Side-chain changes in a nanobody against a lipocalin-like domain-containing protein

The site on this lipocalin-like domain-containing protein from Flavobacteriaceae posed a mixed chemical problem: a binder had to cover aromatic rings and prolines while accommodating nearby charges of both signs. All structures, and every verdict on binding, were computed rather than measured.

Target: MIQKLQKITTLLVLMMVLSGCTNNPEDYLEHLEGYWEIERVILNDGSTKEYSYNDTVDFISLEDSQTGIRKKMKPNFMGTFETSKDAENFTIKIENDSMNVYYKTPFDTWKETVLLATKNQLKVINKNNAIFLYKRYKPININ

Starting nanobody: QVQLQESGGGLVQPGGSLRLSCAASGTIIIFYDMGWYRQAPGKERELVASIKPSGRKKYAESVEGRFTISRDNVKNTLYLQMNSLKPEDTAMYYCRDDYDDSWGQGTQVTVSS

Here is the predicted structure of the unmutated complex.
């Protein structure tokens, strides 16, 4: 009886640890879309570049749970003005509990891994270990 | 400060229709996830419908095919068209800017014969 209770208690603790310690990459899908401003880039050597003002933002749109388009845009109150015709098509794959975003354009292909996607933050890392931190776009003149 | 004002609720018979409106100020709704939520007495608020900046929409299973979320970006107003209403749709309905912790006052929908 004591050994059975100890096994049950150990399983319960393990389940709590697993449930409480992981980010679920599928939850990132709920937050990936919308307008993002670059806030900071952290390079592989630890140096950083801060962005306090941006004329353009990244717009991310999903077509389904696995595919979408990313565009650089200049938003306004009534809608958006696109600054480039070059949309970046992407495919999302969840691989080894990581969300990978595979971009393809006529000129290039590359991958980024989503480290965090919340209501107000997007954090990605590229193959050169540069980390890109974005904040949710907030228009300067809302009123 | 984000302010949201719901309207369009009321008493309606089963099978009837209502259109809810949410006038927003202090935010620009096309840039954010916007949603309709409902709360019946003694229950937690639940998501009914949402719309993303791209225009992509999502519905609770219980309302899919009957309710339509939409927005008018010029008027900065969110809508919920509710068709084929059932007694179980009776609740207080709220709109929300999901990127701000703001809630509206709510509008009561009562479906009763």
């Amino acid at each position: 009886m004591i050994q059975k209770l100890q096994k049950i208690t150990t399983l319960l603790v393990l389940m709590m640890v697993l449930s409480g310690c992981t980010n679920n990459p599928e939850d990132y899908l709920e937050h990936l879309e919308g307008y993002w401003e670059i806030e900071r880039v952290i390079l592989n050597d630890g140096s950083t570049k801060e962005y306090s003002y941006n004329d353009t933002v990244d717009f991310i749109s999903l077509e389904d749970s696995q595919t979408g388009i990313r565009k650089k845009m200049k938003p306004n109150f009534m809608g958006t003005f696109e600054t480039s015709k070059d949309a970046e098509n992407f495919t999302i794959k969840i691989e080894n509990d990581s969300m990978n975003v595979y971009y393809k354009t006529p000129f290039d292909t590359w991958k980024e891994t989503v480290l965090l996607a919340t209501k107000n933050q997007l954090k990605v890392i590229n193959k050169n270990n540069a980390i890109f931190l974005y904040k949710r776009y907030k228009p300067i003149n809302i009123n | 400060q984000v302010q949201l004002q719901e309207s369009g609720g009321g008493l309606v018979q089963p099978g009837g229709s209502l259109r809810l409106s949410c006038a927003a100020s202090g935010t620009i709704i096309i840039f954010y996830d916007m949603g309709w939520y409902r709360q019946a007495p003694g229950k937690e608020r639940e998501l009914v419908a949402s719309i993303k900046p791209s225009g992509r929409k999502k519905y609770a299973e219980s309302v899919e095919g009957r309710f339509t979320i939409s927005r008018d970006n010029v008027k900065n107003t969110l809508y919920l068209q509710m068709n084929s209403l059932k007694p179980e749709d009776t609740a207080m309905y709220y709109c929300r800017d999901d990127y701000d912790d703001s809630w509206g006052q709510g509008t009561q929908v009562t479906v009763s014969s």

Residues were numbered sequentially along each chain, not by an antibody scheme. Each mutant was made from, and compared with, the best design so far, called the parent, and only a predicted improvement was carried forward. All changes lay in the nanobody's binding loops, CDR1 to CDR3.

When P to K at position 53 and R to K at position 96 were modeled, the complex was strongly destabilized. In CDR2, P53 had rested against target G34 and Y35, while R96 in CDR3 lay near the like charge of target K119. The mutant could not be placed reliably. Replacing a compact, rigid proline with a long cation may have been responsible, but the changes were not separated.

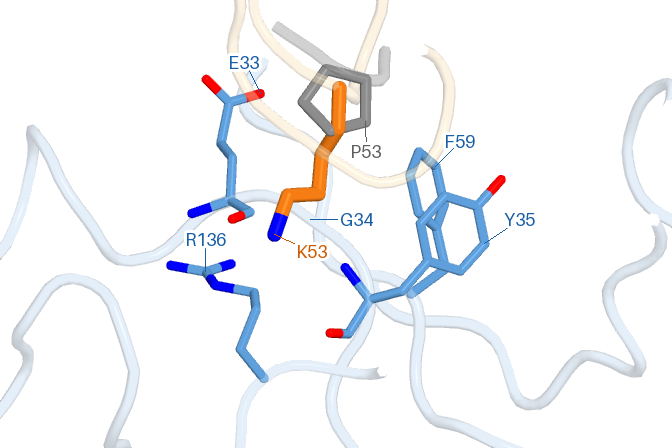
P to K at position 53, overlaid on the parent's pose near target G34 and Y35, with the old side chain gray, the new one orange and target residues blue. Dashes in these pictures mark polar contacts in a single prediction; the discussion ignores those that don't recur across predictions.

With I to L at position 30 and Y to L at position 32, both in CDR1, affinity was predicted to stay put. L30 settled against target G79 and F81, where isoleucine had only grazed the surface. L32 lost the tyrosine's packing with target R136 and its hydrogen bond to the Y137 backbone. CDR3 meanwhile traded a hydrogen bond with target K119 for one with N120, so gains and losses may have canceled.

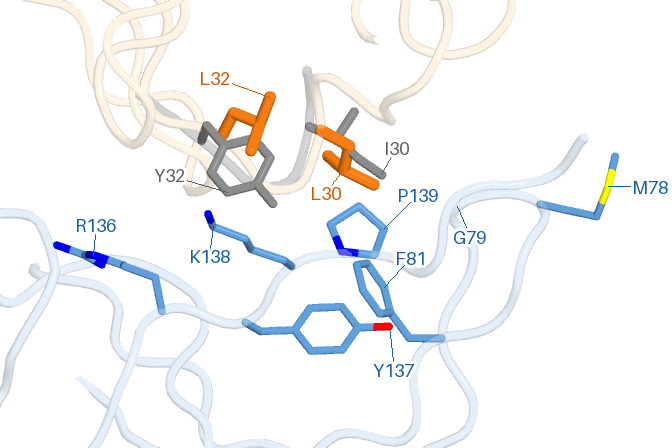
I to L at position 30 and Y to L at position 32, with target G79, F81, R136 and Y137.

Modeled binding fell steeply after K to S at position 52 and R to K at position 56. Both CDR2 residues had engaged target E33, K52 by packing and R56 through a salt bridge. No dependable pose remained, suggesting that a lysine at 56 could not stand in for the original pair.

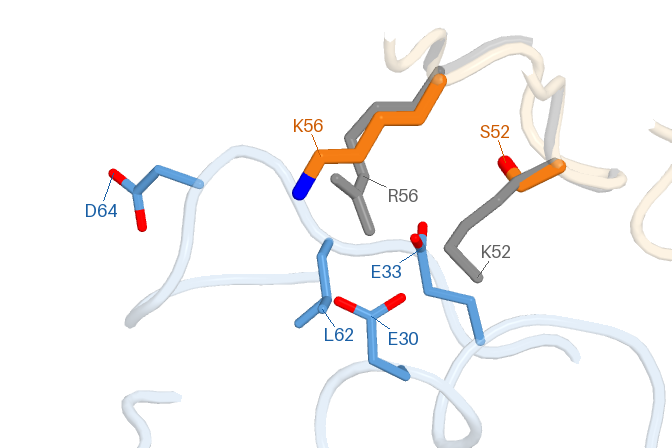
K to S at position 52 and R to K at position 56, overlaid on the parent's pose near target E30 and E33.

For I to F at position 30, the computed result was parity with the parent. The ring lay against target Y35, which isoleucine had only brushed, but the closer contact brought no evident benefit.

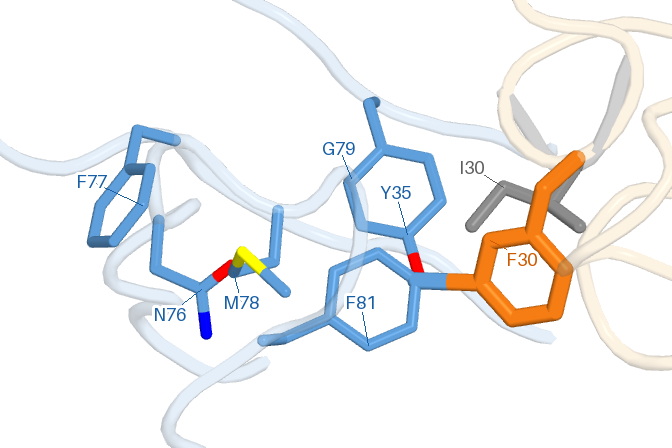
I to F at position 30, with target Y35, G79 and F81.

When Y to K at position 32 and Y to E at position 99 were modeled, the complex was greatly weakened and its geometry became uncertain. Both tyrosines had leaned on target R136, and Y99 in CDR3 had also hydrogen-bonded to it and touched target K119. Any attraction between glutamate and these basic residues was apparently insufficient.

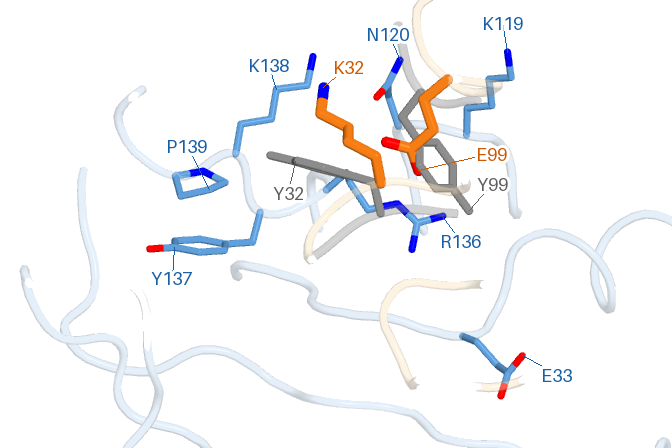
Y to K at position 32 and Y to E at position 99, with target K119, R136 and Y137.

With I to G at position 30 and K to I at position 52, affinity was expected to drop sharply, and no convincing complex emerged. I30 had made little contact, whereas K52 had lain against target E33. Removing a positive charge beside that carboxylate was a plausible cause, although glycine could also have loosened CDR1.

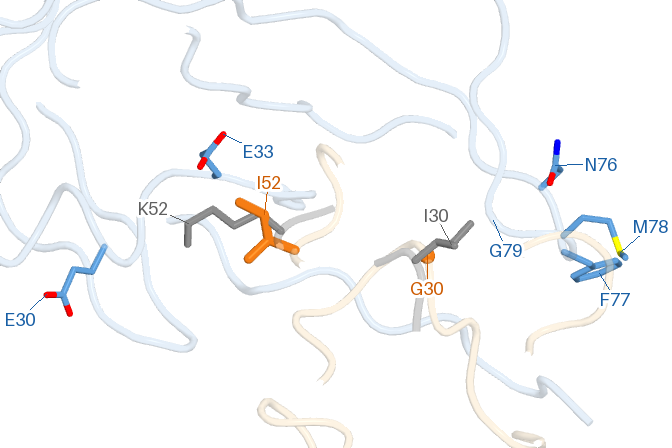
I to G at position 30 and K to I at position 52, with target E30, E33 and G79.

Per the model, binding after I to H at position 28 moved neither up nor down. Histidine covered the same target residues, F77, P139 and I142, so this CDR1 position appeared to accept a more polar side chain.

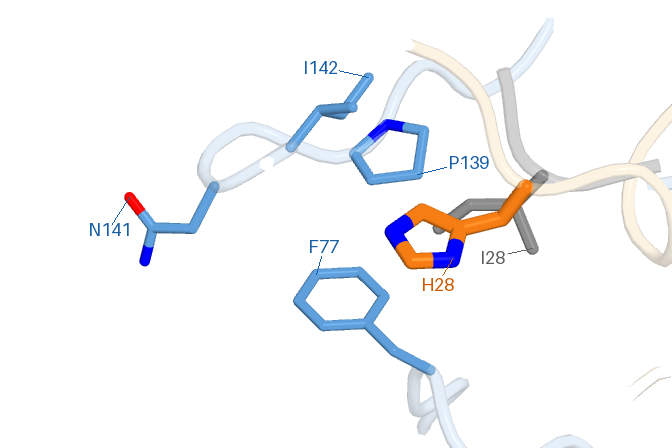
I to H at position 28, with target F77, P139 and I142.

For Y to K at position 32 alone, the computed result was a large loss, with no reliable pose. Tyrosine had contacted target R136 and the Y137 backbone. Because the earlier leucine mutant had given up those contacts without a net penalty, repulsion between lysine and R136 seemed the likelier cause.

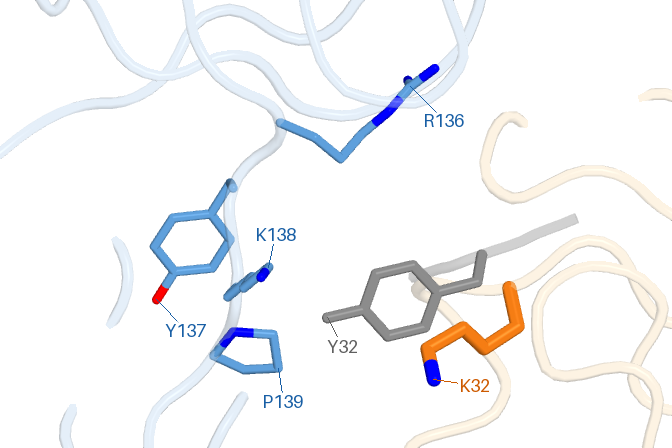
Y to K at position 32, with target R136, Y137 and K138.

When I to F at position 28 was modeled, the stability of the complex was essentially unaffected. Phenylalanine kept target F77 and P139 but lost I142, while nanobody I30 reached target F81, in what looked like an even exchange of nonpolar contacts.

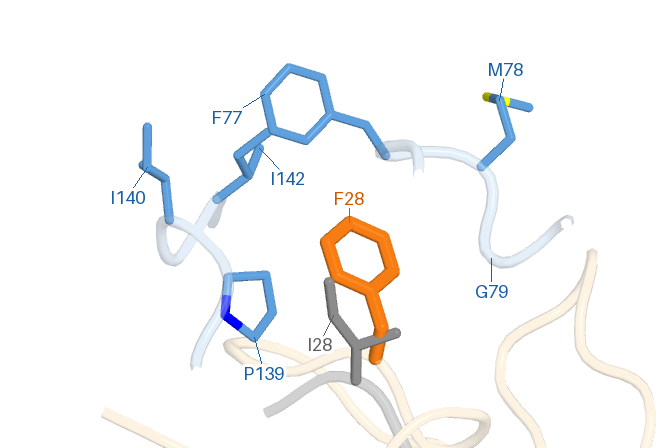
I to F at position 28, with target F77, P139 and I142.

With Y to R at position 99, affinity was predicted to hold steady. Arginine lay against target N120 and R136, giving up the packing with K119 and the hydrogen bond to R136. The tyrosine therefore seemed dispensable.

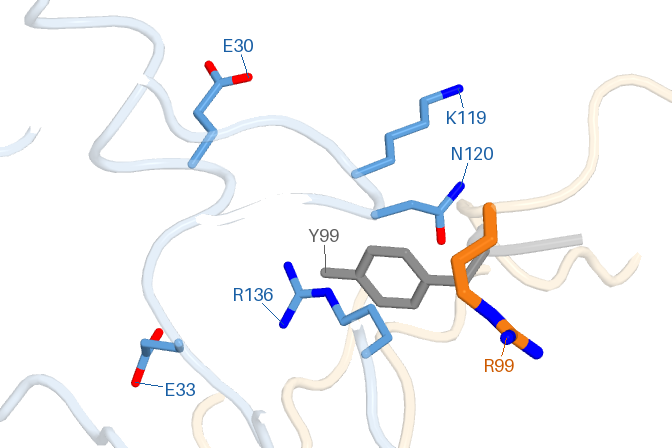
Y to R at position 99, with target K119, N120 and R136.

Per the model, binding moved upward after Y to T at position 99, and this mutant became the parent. Threonine kept only the packing against target R136, and nanobody D98 lost its backbone hydrogen bond to target K119. A small, neutral residue may have fitted more easily beside these long basic side chains, but the contacts did not explain the gain.

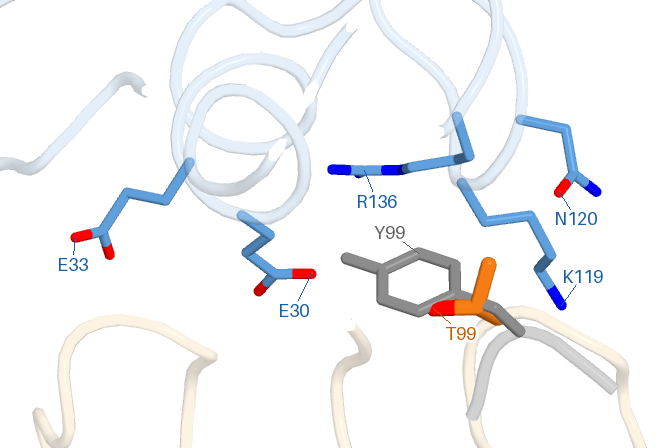
Y to T at position 99, with target K119, N120 and R136.

For T to H at position 27 and D to E at position 98, the predicted result was a heavy loss. T27 in CDR1 had only skimmed target I142, as had D98 target K119, and the mutant found no trustworthy placement. Both replacements were larger, but such faint contacts left the loss unexplained.

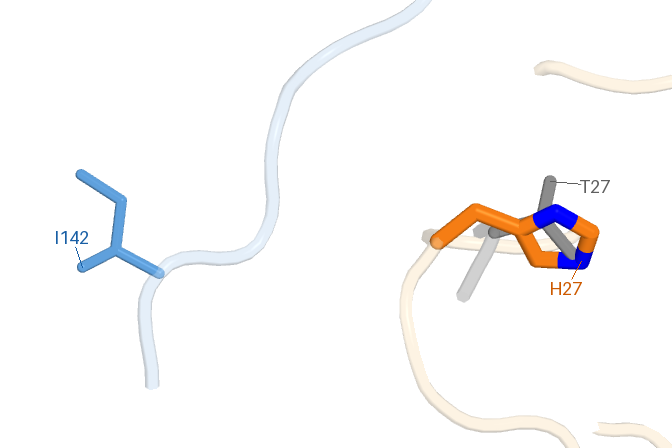
T to H at position 27, with target I142.

When F to E at position 31 and Y to W at position 32 were modeled, the complex was severely destabilized and its arrangement became unclear. F31 in CDR1 had nestled among target Y35, F81, Y137 and P139, while Y32 had hydrogen-bonded to the Y137 backbone. Burying a carboxylate among those rings would probably be costly, though the bulkier tryptophan may have contributed.

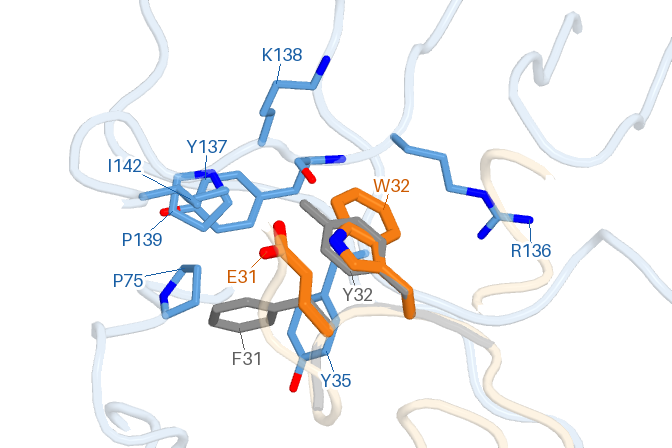
F to E at position 31 and Y to W at position 32, overlaid on the parent's pose near target Y35, Y137 and P139.

With I to G at position 30 and S to T at position 54, affinity was expected to stay about level. Glycine gave up packing with target G79, while T54 in CDR2 hydrogen-bonded to target E33 and pressed against F59 and S61, all of which serine had only grazed in the parent. Nanobody K52 gained a salt bridge with target E30, and nanobody R56 packed against target E33. The tolerance of glycine here pointed to position 52 as the source of the loss in the earlier G30 mutant.

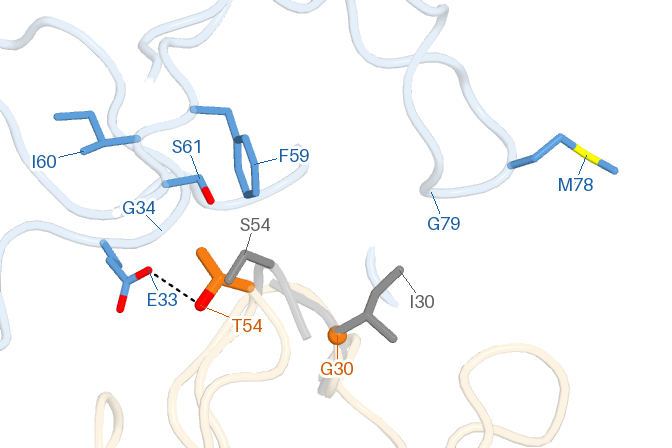
I to G at position 30 and S to T at position 54, with target E33, F59, S61 and G79.

Modeled binding rose after I to Y at position 28 and S to T at position 54, and both changes were carried forward. Y28 covered target P139 and I142, where the parent's isoleucine had reached only P139. T54 again engaged target E33, F59 and S61. Broader coverage may have helped, but neither change could be credited alone.

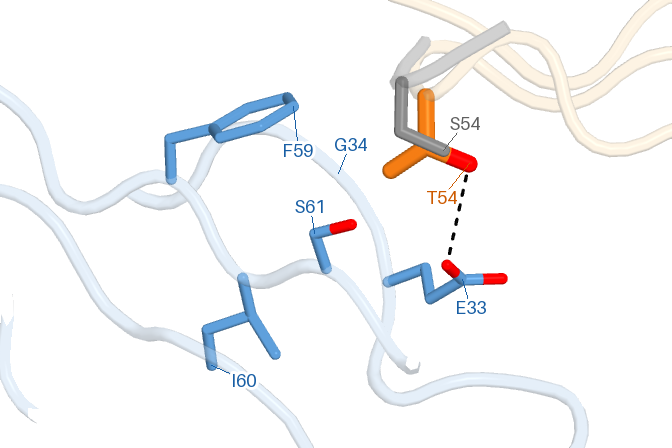
S to T at position 54, with target E33, F59 and S61.

For I to M at position 30 and T to G at position 54, the computed result was a gain, making this mutant the parent. M30 only brushed target Y35, G79 and T80, where isoleucine had packed against G79. G54 lost the hydrogen bond to target E33 and scarcely reached F59 and S61. Removing two beta-branched residues may have relaxed the loops, but the contacts offered no explanation.

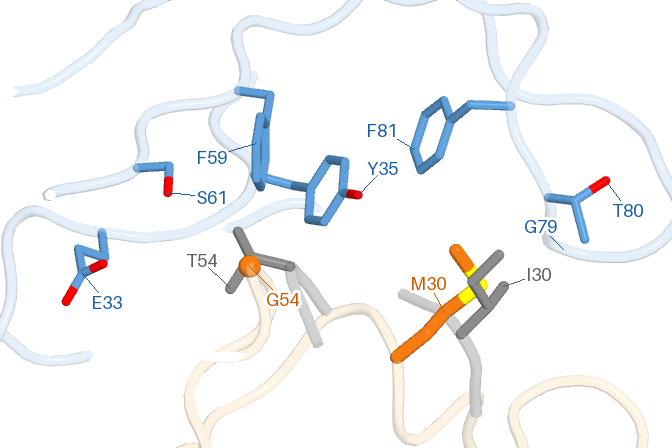
I to M at position 30 and T to G at position 54, with target E33, Y35, F59 and G79.

When G to T at position 54 was modeled, the complex was about as stable as before, so glycine stayed. Threonine restored its contacts with target E33, F59 and S61. Nanobody Y32 also packed against target Y137, and nanobody R56 hydrogen-bonded to the backbone of target L62. Since this reversal made little difference, M30 probably accounted for the preceding gain.

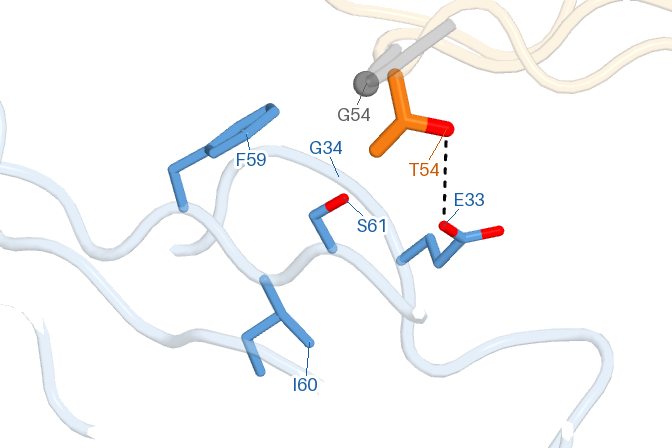
G to T at position 54, with target E33, F59 and S61.

With G to T at position 54 and D to S at position 100, affinity was predicted to remain much the same. T54 and R56 made the same added contacts, while neither residue at position 100 in CDR3 touched the target consistently, which may explain why its charge mattered little.

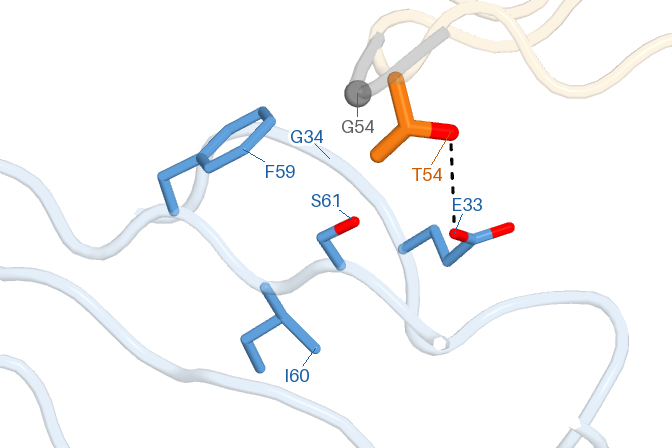
G to T at position 54, with target E33, G34, F59 and S61.

The best design carried I to Y at position 28, I to M at position 30, S to G at position 54 and Y to T at position 99. It was predicted to bind far better than the starting nanobody, and its interface was modeled with confidence.

Final nanobody: QVQLQESGGGLVQPGGSLRLSCAASGTYIMFYDMGWYRQAPGKERELVASIKPGGRKKYAESVEGRFTISRDNVKNTLYLQMNSLKPEDTAMYYCRDDTDDSWGQGTQVTVSS

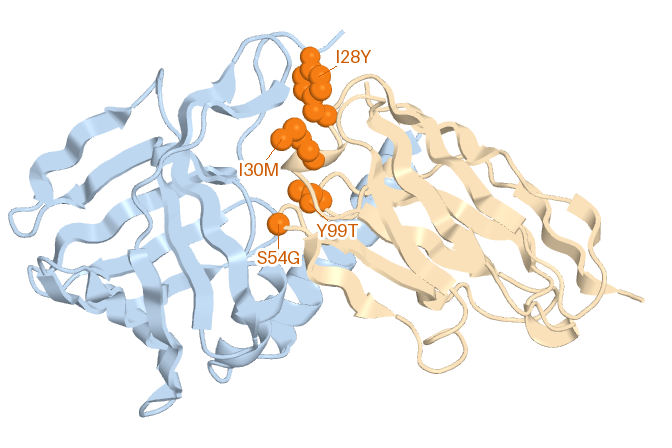
The final complex, with the target pale blue, the nanobody pale orange and side chains that differ from the start as orange spheres.

Overall, the predictions favored a nonpolar center flanked by complementary charges. Nanobody F31 supplied an aromatic ring for target Y35, G79, F81, Y137 and P139, while nanobody Y32 met target R136 and the Y137 backbone, and the compact P53 covered target G34 and Y35. The nanobody's basic K52, R56 and K58 faced target E30 and E33, and its acidic D101 paired with target K119.

The predictions also favored a small, neutral threonine at nanobody position 99 and probably a flexible methionine at 30. Position 28 accepted isoleucine or several rings against target P139, and position 54 accepted small residues. They disfavored lysine at 32 and, on evidence from paired changes only, a charge at 31 or 53, loss of the lysine at 52, and enlarging 27 and 98 together. Added contacts alone were a poor guide to better predicted binding.